The target is an OmpR/PhoB-type domain-containing protein from Planctomycetia.

Target sequence: MHLLQTHIYLGSSPMLTASKKRVIQESLQQLSHTHSLAVSQIEATIAMLAAILELELGIQETKATSPVPIVNASKFAVSWAGRECCLGNTRLFWLFQRLATSANQYVSHEDLFESVWAGEKSQSALRGVVKRLRDQLSAAGMADLAKAIDGTVSGHYGLILV

Starting minibinder sequence: SETLRLLKSLMAATRQNERLARETLAAAIEEVKAGNREEAKELLALGIMYFELMNMYFREFQKTVIDVLRAGDPALEEEVAAYLQEAVAQ

Structure prediction before any mutation:
């Protein structure tokens, strides 16, 4: 008997393609983290020099960076660009929170089922919740944030703010 | 591929402008120590410019990688994955 699990594991499969997307996303996240550390260090030096030289800083902050929405689990609300969208204790809120936790990454439908429904759900149920979430964000004046919920990668959704 | 060349160019520009920002700001600090206030202000302004360019190029890099994921081209994904792993190692 045996099982040649390594043989089956090494066979050609769609998982090789999924693995490449995972490698790309993990690598981009590492590079983005390294970049954010450099940003923080350089900003601190600029702020120190501006203070010593008594200068008002002219750095364009809000448009040059990729801000993230603020997710308030106590109010079940999302804050973005000075506005607030109250989603309530609903699947809409928990879906948004899960996507925001992995901002700029695509999350598989399976991971969304586990985190939002604690189990399996239909693809159509997920699409319906995403549609309602986008509609509520748009109604609260957050159409740009609603559009950032990206479904263009098959089998995934992501909150893509870049 | 053209996409890979673009990614390499954007990362090189990001790293070059980071280096220039850090070097220029270090020079500004030295001018502060020397009492050369106007020279320090000029170097600070130049360093801010390099810092903003660093961020601009990295944002374009991120967008380009996201576009690779959206395209769904396995051959492109394979070469981009290999490059990104190299870039992480540097």

All structures and binding outcomes described here are computer predictions, not measurements.

The first variant has histidine in place of Leu44, in the binder's second helix, and is predicted to improve binding. The leucine lies against target Ile46, Leu49 and Ala50. Histidine keeps these neighbours, reaches target Leu55 as well, and forms a hydrogen bond to the backbone of Ile46. Its ring offers both a flat face for packing and a polar edge, either of which could account for the gain. This variant becomes the parent.

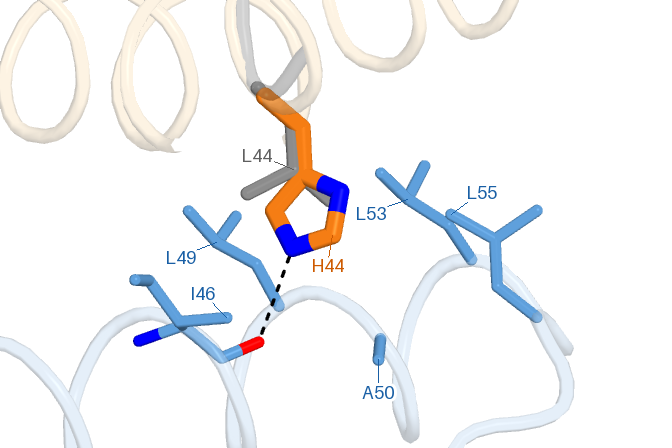
Histidine (orange) in place of binder Leu44 (gray), with target Ile46, Leu49, Ala50, Leu53 and Leu55 in blue. Only one of the repeated predictions is pictured each time, with dashes for its possible hydrogen bonds; the text follows the consensus of the predictions, so the two can differ.

With lysine in place of Ala34 and leucine in place of His44, computed binding goes down. Position 34, in the first helix, makes no lasting contact with the target as either residue. Leucine at 44 gives up the backbone hydrogen bond and the contacts with target Ala50 and Leu55, while binder Ile48 picks up target Leu57. Undoing the earlier gain is the likelier cause, although the lysine is not tested alone. The parent is retained.

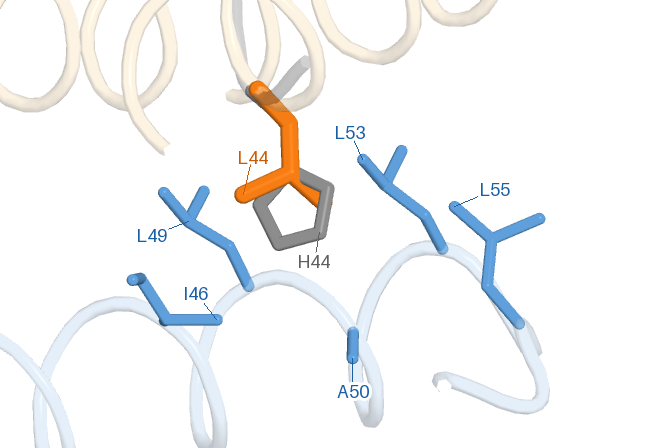
Leucine in place of binder His44, beside target Ile46, Leu49, Ala50, Leu53 and Leu55.

Valine in place of Ile29, together with isoleucine in place of Met54, gives a predicted loss. In the first helix, the shorter valine still meets target Leu49 but no longer Met48. In the second, methionine rests on target His35 and Ile42, whereas isoleucine only grazes these and Val39. Binder Ala21 settles against target Ile42, evidently without making up the difference. Both mutations shorten a hydrophobic side chain's reach, so either or both may be responsible.

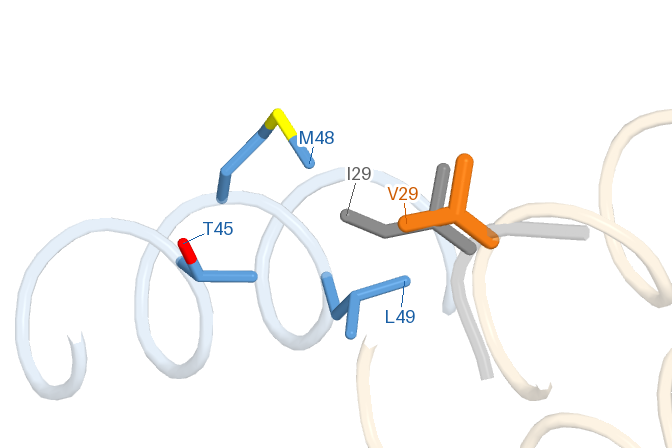
Valine in place of binder Ile29, near target Thr45, Met48 and Leu49.

Lysine in place of Met56 leaves computed binding about the same. Neither residue at this second-helix position has a steady partner on the target, which probably explains why a new charge is tolerated. This and the other neutral variants are not carried forward.

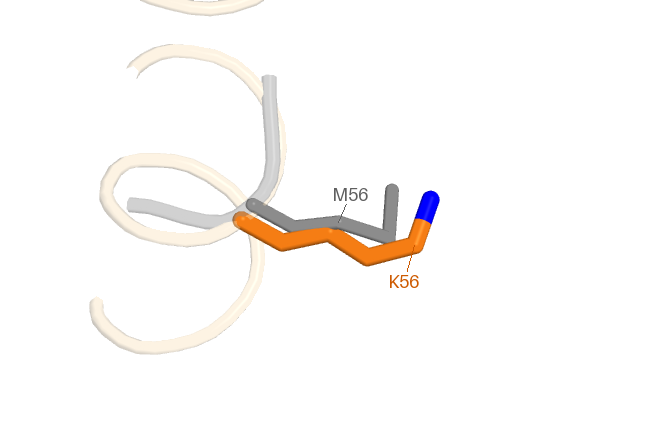
Lysine in place of binder Met56, with no target residue near enough to be drawn.

Arginine in place of Glu52, also in the second helix, is predicted to impair binding. The glutamate has no persistent target contact in the parent, and the arginine merely brushes target Thr62, so the contacts do not explain the loss. One possibility is that a positive charge is unwelcome near target Lys63.

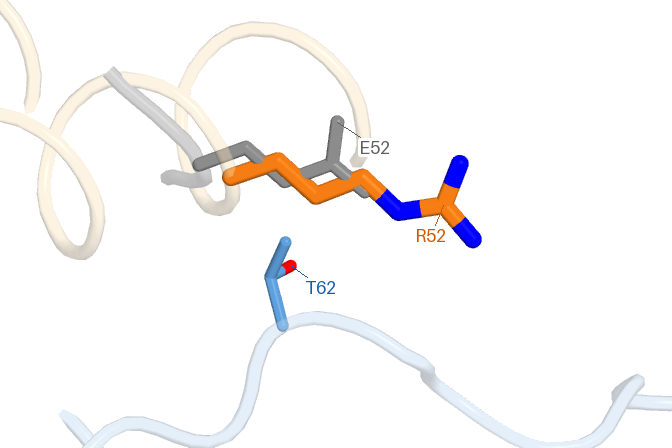
Arginine in place of binder Glu52, beside target Thr62.

The next variant carries arginine in place of Ala26 and leucine in place of His44, and computed binding falls. Position 26, in the first helix, stays clear of the target before and after. Leucine again holds only target Ile46 and Leu49, without the hydrogen bond or the reach to Ala50 and Leu55. The same result with a different companion mutation strengthens the inference that leucine serves this site less well than histidine.

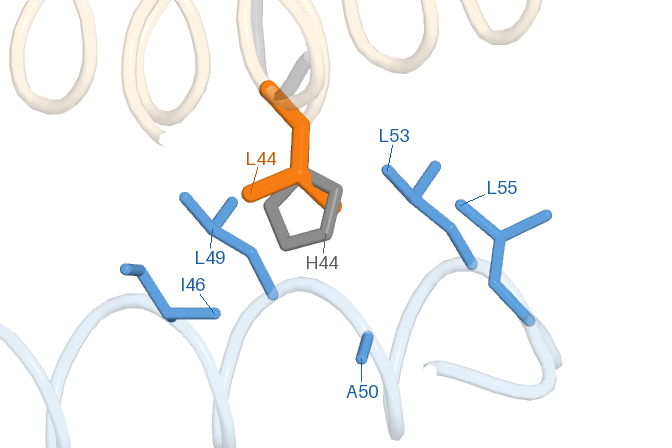
Leucine in place of binder His44, with target Ile46, Leu49, Ala50, Leu53 and Leu55 around it.

Threonine in place of Val32 makes no appreciable difference to predicted binding. The valine, late in the first helix, sits against target Ile52 and Leu53. Threonine is similar in shape but more polar, and touches these residues and Leu49 only lightly. Binder Ala28 also loses its contact with target Leu49. Close packing at this edge of the interface appears to contribute little.

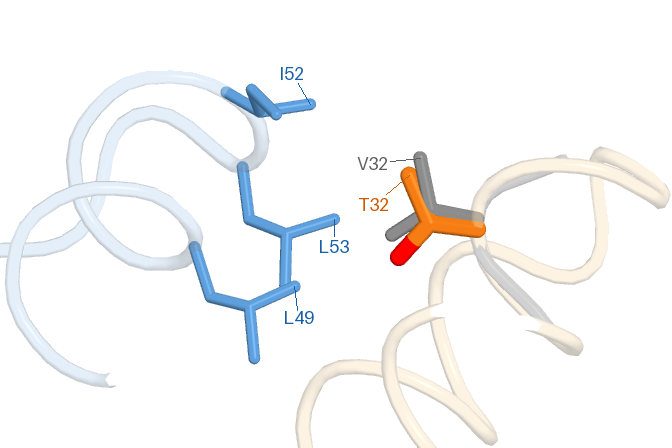
Threonine in place of binder Val32, near target Leu49, Ile52 and Leu53.

With valine in place of Gln62, in the second helix, computed binding holds steady. The glutamine forms a hydrogen bond to target Ser32 and leans on Val162. Valine cannot make that bond, but it keeps Val162 and adds target Leu28. The hydrogen bond is therefore either dispensable or offset by the new hydrophobic contact.

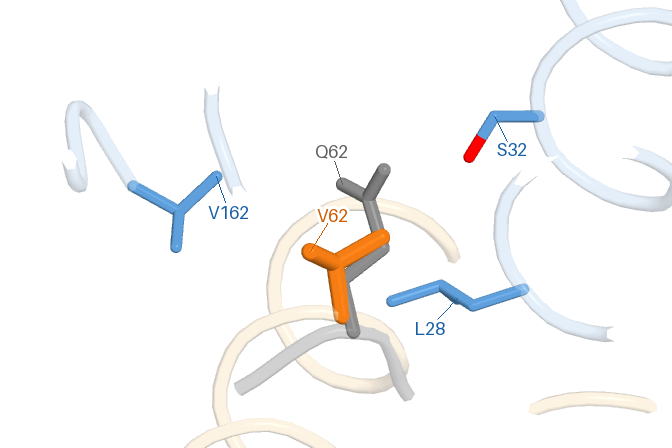
Valine in place of binder Gln62, with target Leu28, Ser32 and Val162.

Arginine in place of Ala28 brings neither a predicted gain nor a loss. The small alanine fits against target Leu49, while the long, charged arginine only skims Leu53. Nearby packing is also lost, between binder Ile29 and target Met48, binder Val32 and target Ile52, and binder Arg37 and target Leu53. The contacts do not show why this costs so little, but the result again suggests a forgiving region at the end of the first helix.

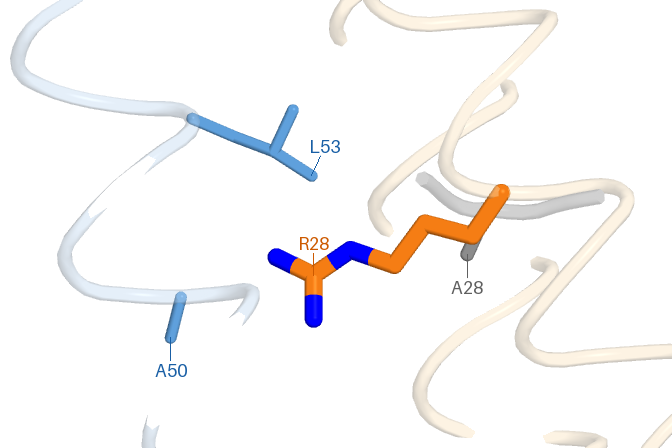
Arginine in place of binder Ala28, with the parent laid onto the new pose, near target Ala50 and Leu53.

Serine in place of Glu31, combined with lysine in place of Glu60, leaves predicted binding essentially unchanged. These positions, in the first and second helices respectively, have no stable contact with the target in either design. The pair makes the binder more positive, so added positive charge away from the interface seems to matter little.

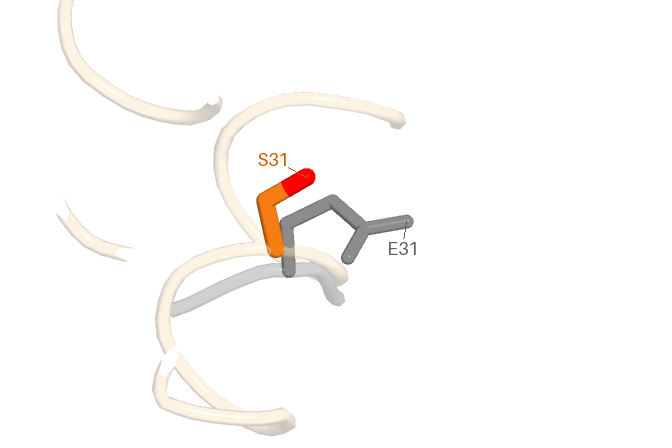
Serine in place of binder Glu31, with no target residue close enough to appear.

For phenylalanine in place of Leu69, the prediction is a loss of binding. This leucine, late in the second helix, nestles among target Lys21, Ile24, Gln25 and Tyr106, and its backbone forms a hydrogen bond with Lys21. Phenylalanine keeps the same neighbours but loses the bond. Further along the helix, binder Gln62 parts from target Ser32 and Val162, while binder Ile66 gains target Asn104. The larger, rigid ring probably nudges the helix out of its preferred seat.

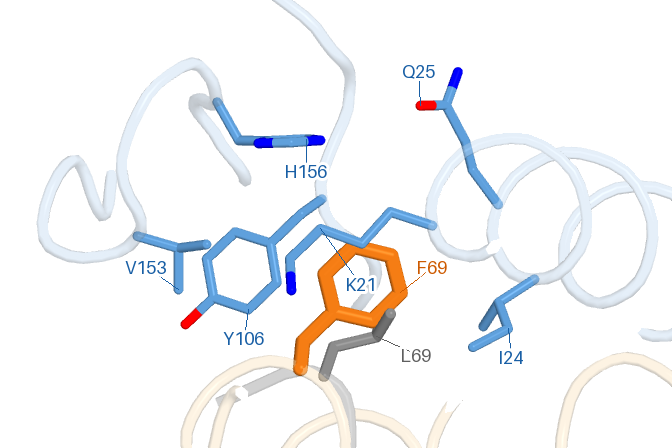
Phenylalanine in place of binder Leu69, among target Lys21, Ile24, Gln25, Tyr106, Val153 and His156.

Phenylalanine in place of His44 leaves computed binding level with the parent. It covers target Ile46, Leu49, Ala50 and Leu55, as histidine does, and adds Leu53, but cannot form the hydrogen bond to the Ile46 backbone. That bond is thus not essential, at least when broader packing replaces it. What the two rings share, and leucine lacks, is contact with Leu55, so a ring that spans this hydrophobic patch may be what counts.

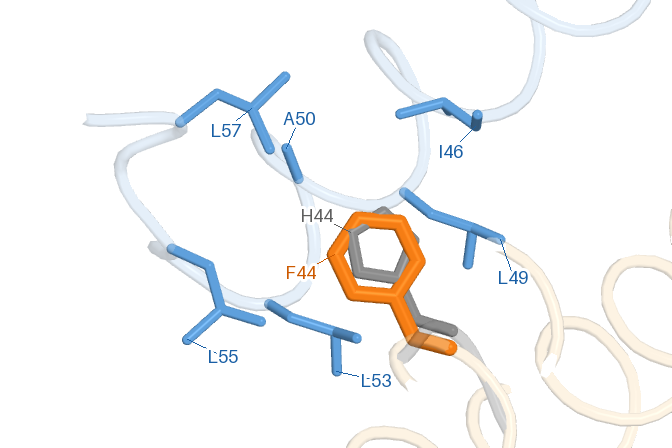
Phenylalanine in place of binder His44, with target Ile46, Leu49, Ala50, Leu53, Leu55 and Leu57.

When the binder has glutamine in place of Phe58, computed binding goes down. The phenylalanine, on the second helix, lies across target Leu31, Ser32 and His35, and glutamine retains only His35. The hydrogen bond from binder Gln62 to target Ser32 also disappears. Since the valine variant at 62 manages without that bond, the loss of broad nonpolar cover over the target helix is the more plausible explanation.

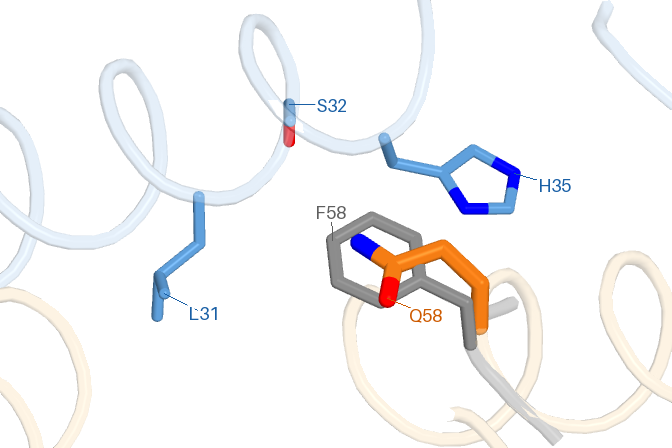
Glutamine in place of binder Phe58, beside target Leu31, Ser32 and His35.

Leucine in place of Ala21 and asparagine in place of Gln85 are together predicted to impair binding. In the first helix, leucine turns a marginal contact with target Ile42 into a full one. In the third, glutamine rests on target Val23, whereas the shorter asparagine scarcely reaches Val23 and Ser27. Asparagine is also less suited to helices, but its effect cannot be separated from possible crowding by the leucine.

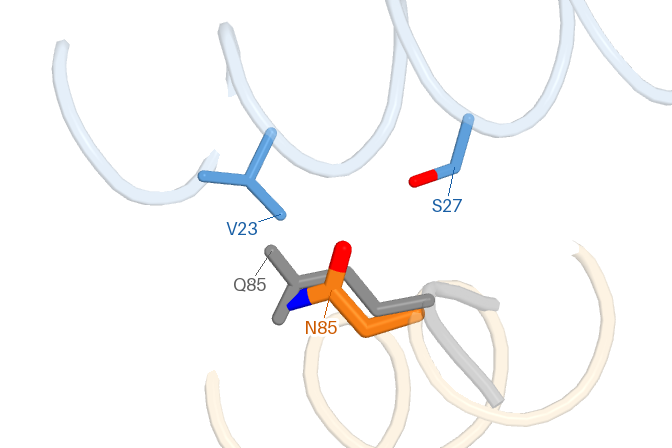
Asparagine in place of binder Gln85, near target Val23 and Ser27.

A variant with tryptophan in place of Met54 and tyrosine in place of Gln62 shows a predicted loss. Tryptophan adds target Ala38 and Val39 to the methionine's partners, His35 and Ile42. Tyrosine lies against target Leu28, Ser32, Asn104 and Val162, and exchanges the hydrogen bond to Ser32 for bonds to Gln29 and the Asn104 backbone. Binder Ile48 also gains target Ile59, but the backbone of binder Leu69 loses its bond to target Lys21, as it does with phenylalanine at 69. One or both bulky residues may shift the second helix, so that more local contact comes with a poorer overall fit.

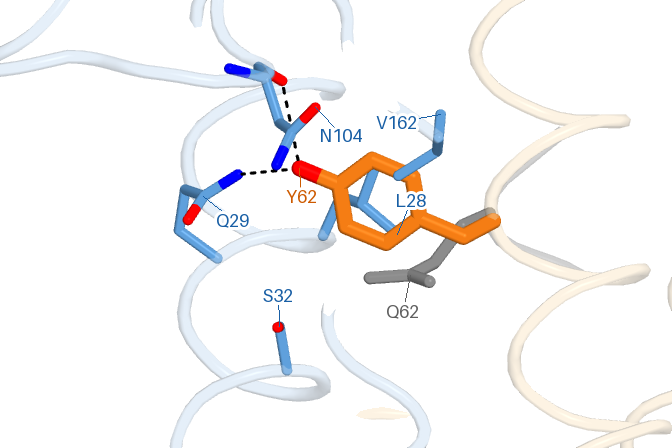
Tyrosine in place of binder Gln62, with target Leu28, Gln29, Ser32, Asn104 and Val162.

With tyrosine in place of Arg37 and lysine in place of Leu69, computed binding drops sharply. In the parent, Arg37 lies against target Leu53 and bonds to its backbone, while Leu69 holds the other end of the second helix near target Lys21. The variant adopts a different pose, with the ends apparently swapped: Tyr37 meets target Thr17, Lys20 and Lys21, and Lys69 meets target Ile52 and Leu53. A lysine would plausibly be repelled by Lys21 in the original site, but both ends change at once, so the cause is not isolated.

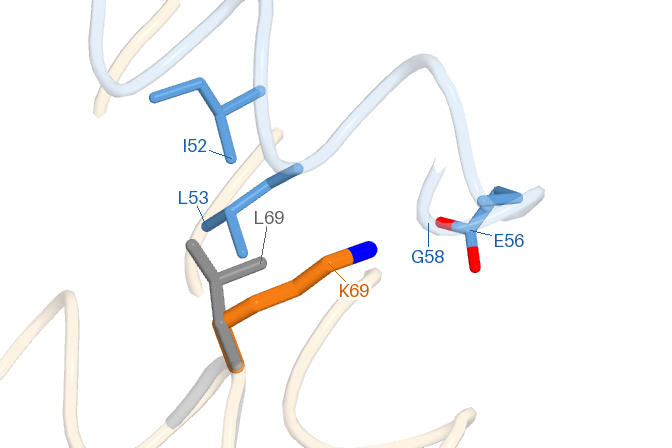
Lysine in place of binder Leu69, with the parent laid onto the new pose, near target Ile52, Leu53, Glu56 and Gly58.

Arginine in place of Glu77 causes a large predicted loss. The glutamate, in the third helix, forms a salt bridge with target Lys21 and lies against Lys21 and Ile24. With arginine, the binder can no longer be placed reliably on the target, so there are no new contacts to describe. Reversing the charge presumably turns an attraction into a repulsion, with target Lys20 also close by.

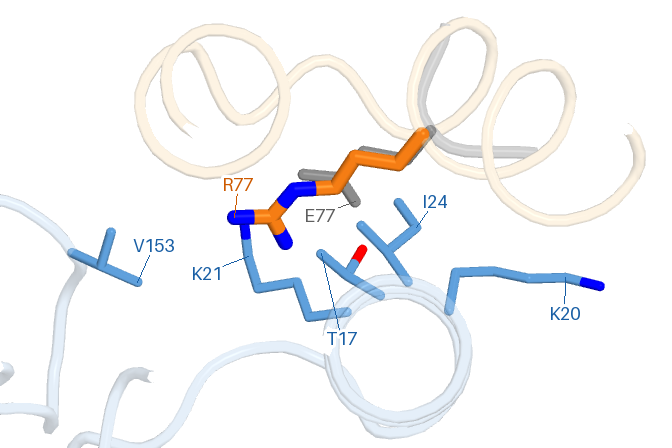
Arginine in place of binder Glu77, with the variant laid onto the parent's pose, near target Thr17, Lys20, Lys21, Ile24 and Val153.

With lysine in place of Ala13 and phenylalanine in place of Arg59, computed binding goes up. Position 13, in the first helix, makes no steady target contact as either residue. Arg59 has none in the parent, but phenylalanine at this second-helix position packs against target Val162. Binder Glu52 also comes to lie against target Lys63 and forms a salt bridge with it, which fits the earlier loss with arginine at 52. The new contacts point to the phenylalanine, although neither mutation is tested alone. Both are carried forward.

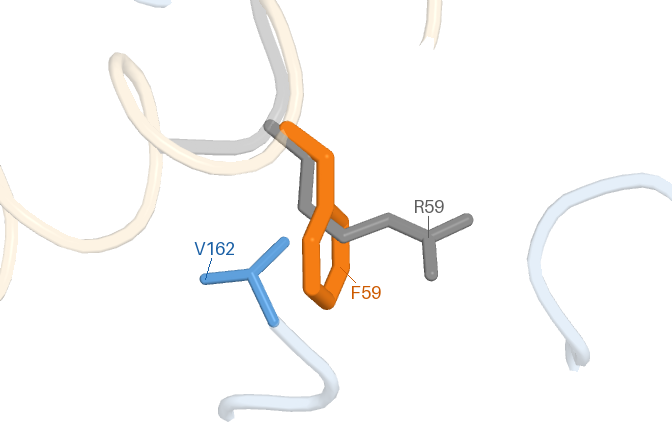
Phenylalanine in place of binder Arg59, beside target Val162.

This variant is the best overall. It differs from the starting design by Lys13, His44 and Phe59, and is predicted to bind far better, with a confidently modelled interface.

Final sequence: SETLRLLKSLMAKTRQNERLARETLAAAIEEVKAGNREEAKELHALGIMYFELMNMYFFEFQKTVIDVLRAGDPALEEEVAAYLQEAVAQ

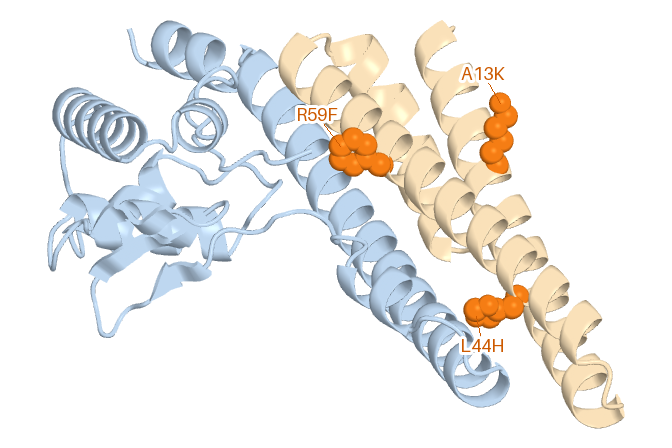
The final complex, with the target in pale blue, the binder in pale orange and the side chains that differ from the start as orange spheres.

The predictions favor a binder that covers the target's long, largely hydrophobic helical face and complements the lysines near either end. The clearest requirements lie around target Lys21, where an acidic residue at binder position 77 makes a salt bridge and leucine at 69 fits better than phenylalanine. Along the face, the predictions favor phenylalanine at binder position 58, over target Leu31, Ser32 and His35, and a ring at 44, either histidine or phenylalanine, spanning target Ile46 to Leu55. More tentatively, because the evidence comes from paired mutations, they favor phenylalanine at 59 against target Val162 and keeping binder Ile29, Arg37, Met54 and Gln85.

Binder positions 28, 31, 32, 56 and 60 tolerate the polar or charged residues tried, and 62 accepts valine, all without predicted benefit. The changes to avoid are arginine at binder position 77 or 52, near target Lys21 and Lys63 respectively, a smaller polar residue at 58, and extra bulk at 69 or at 54 and 62 together, which appears to unseat the second helix.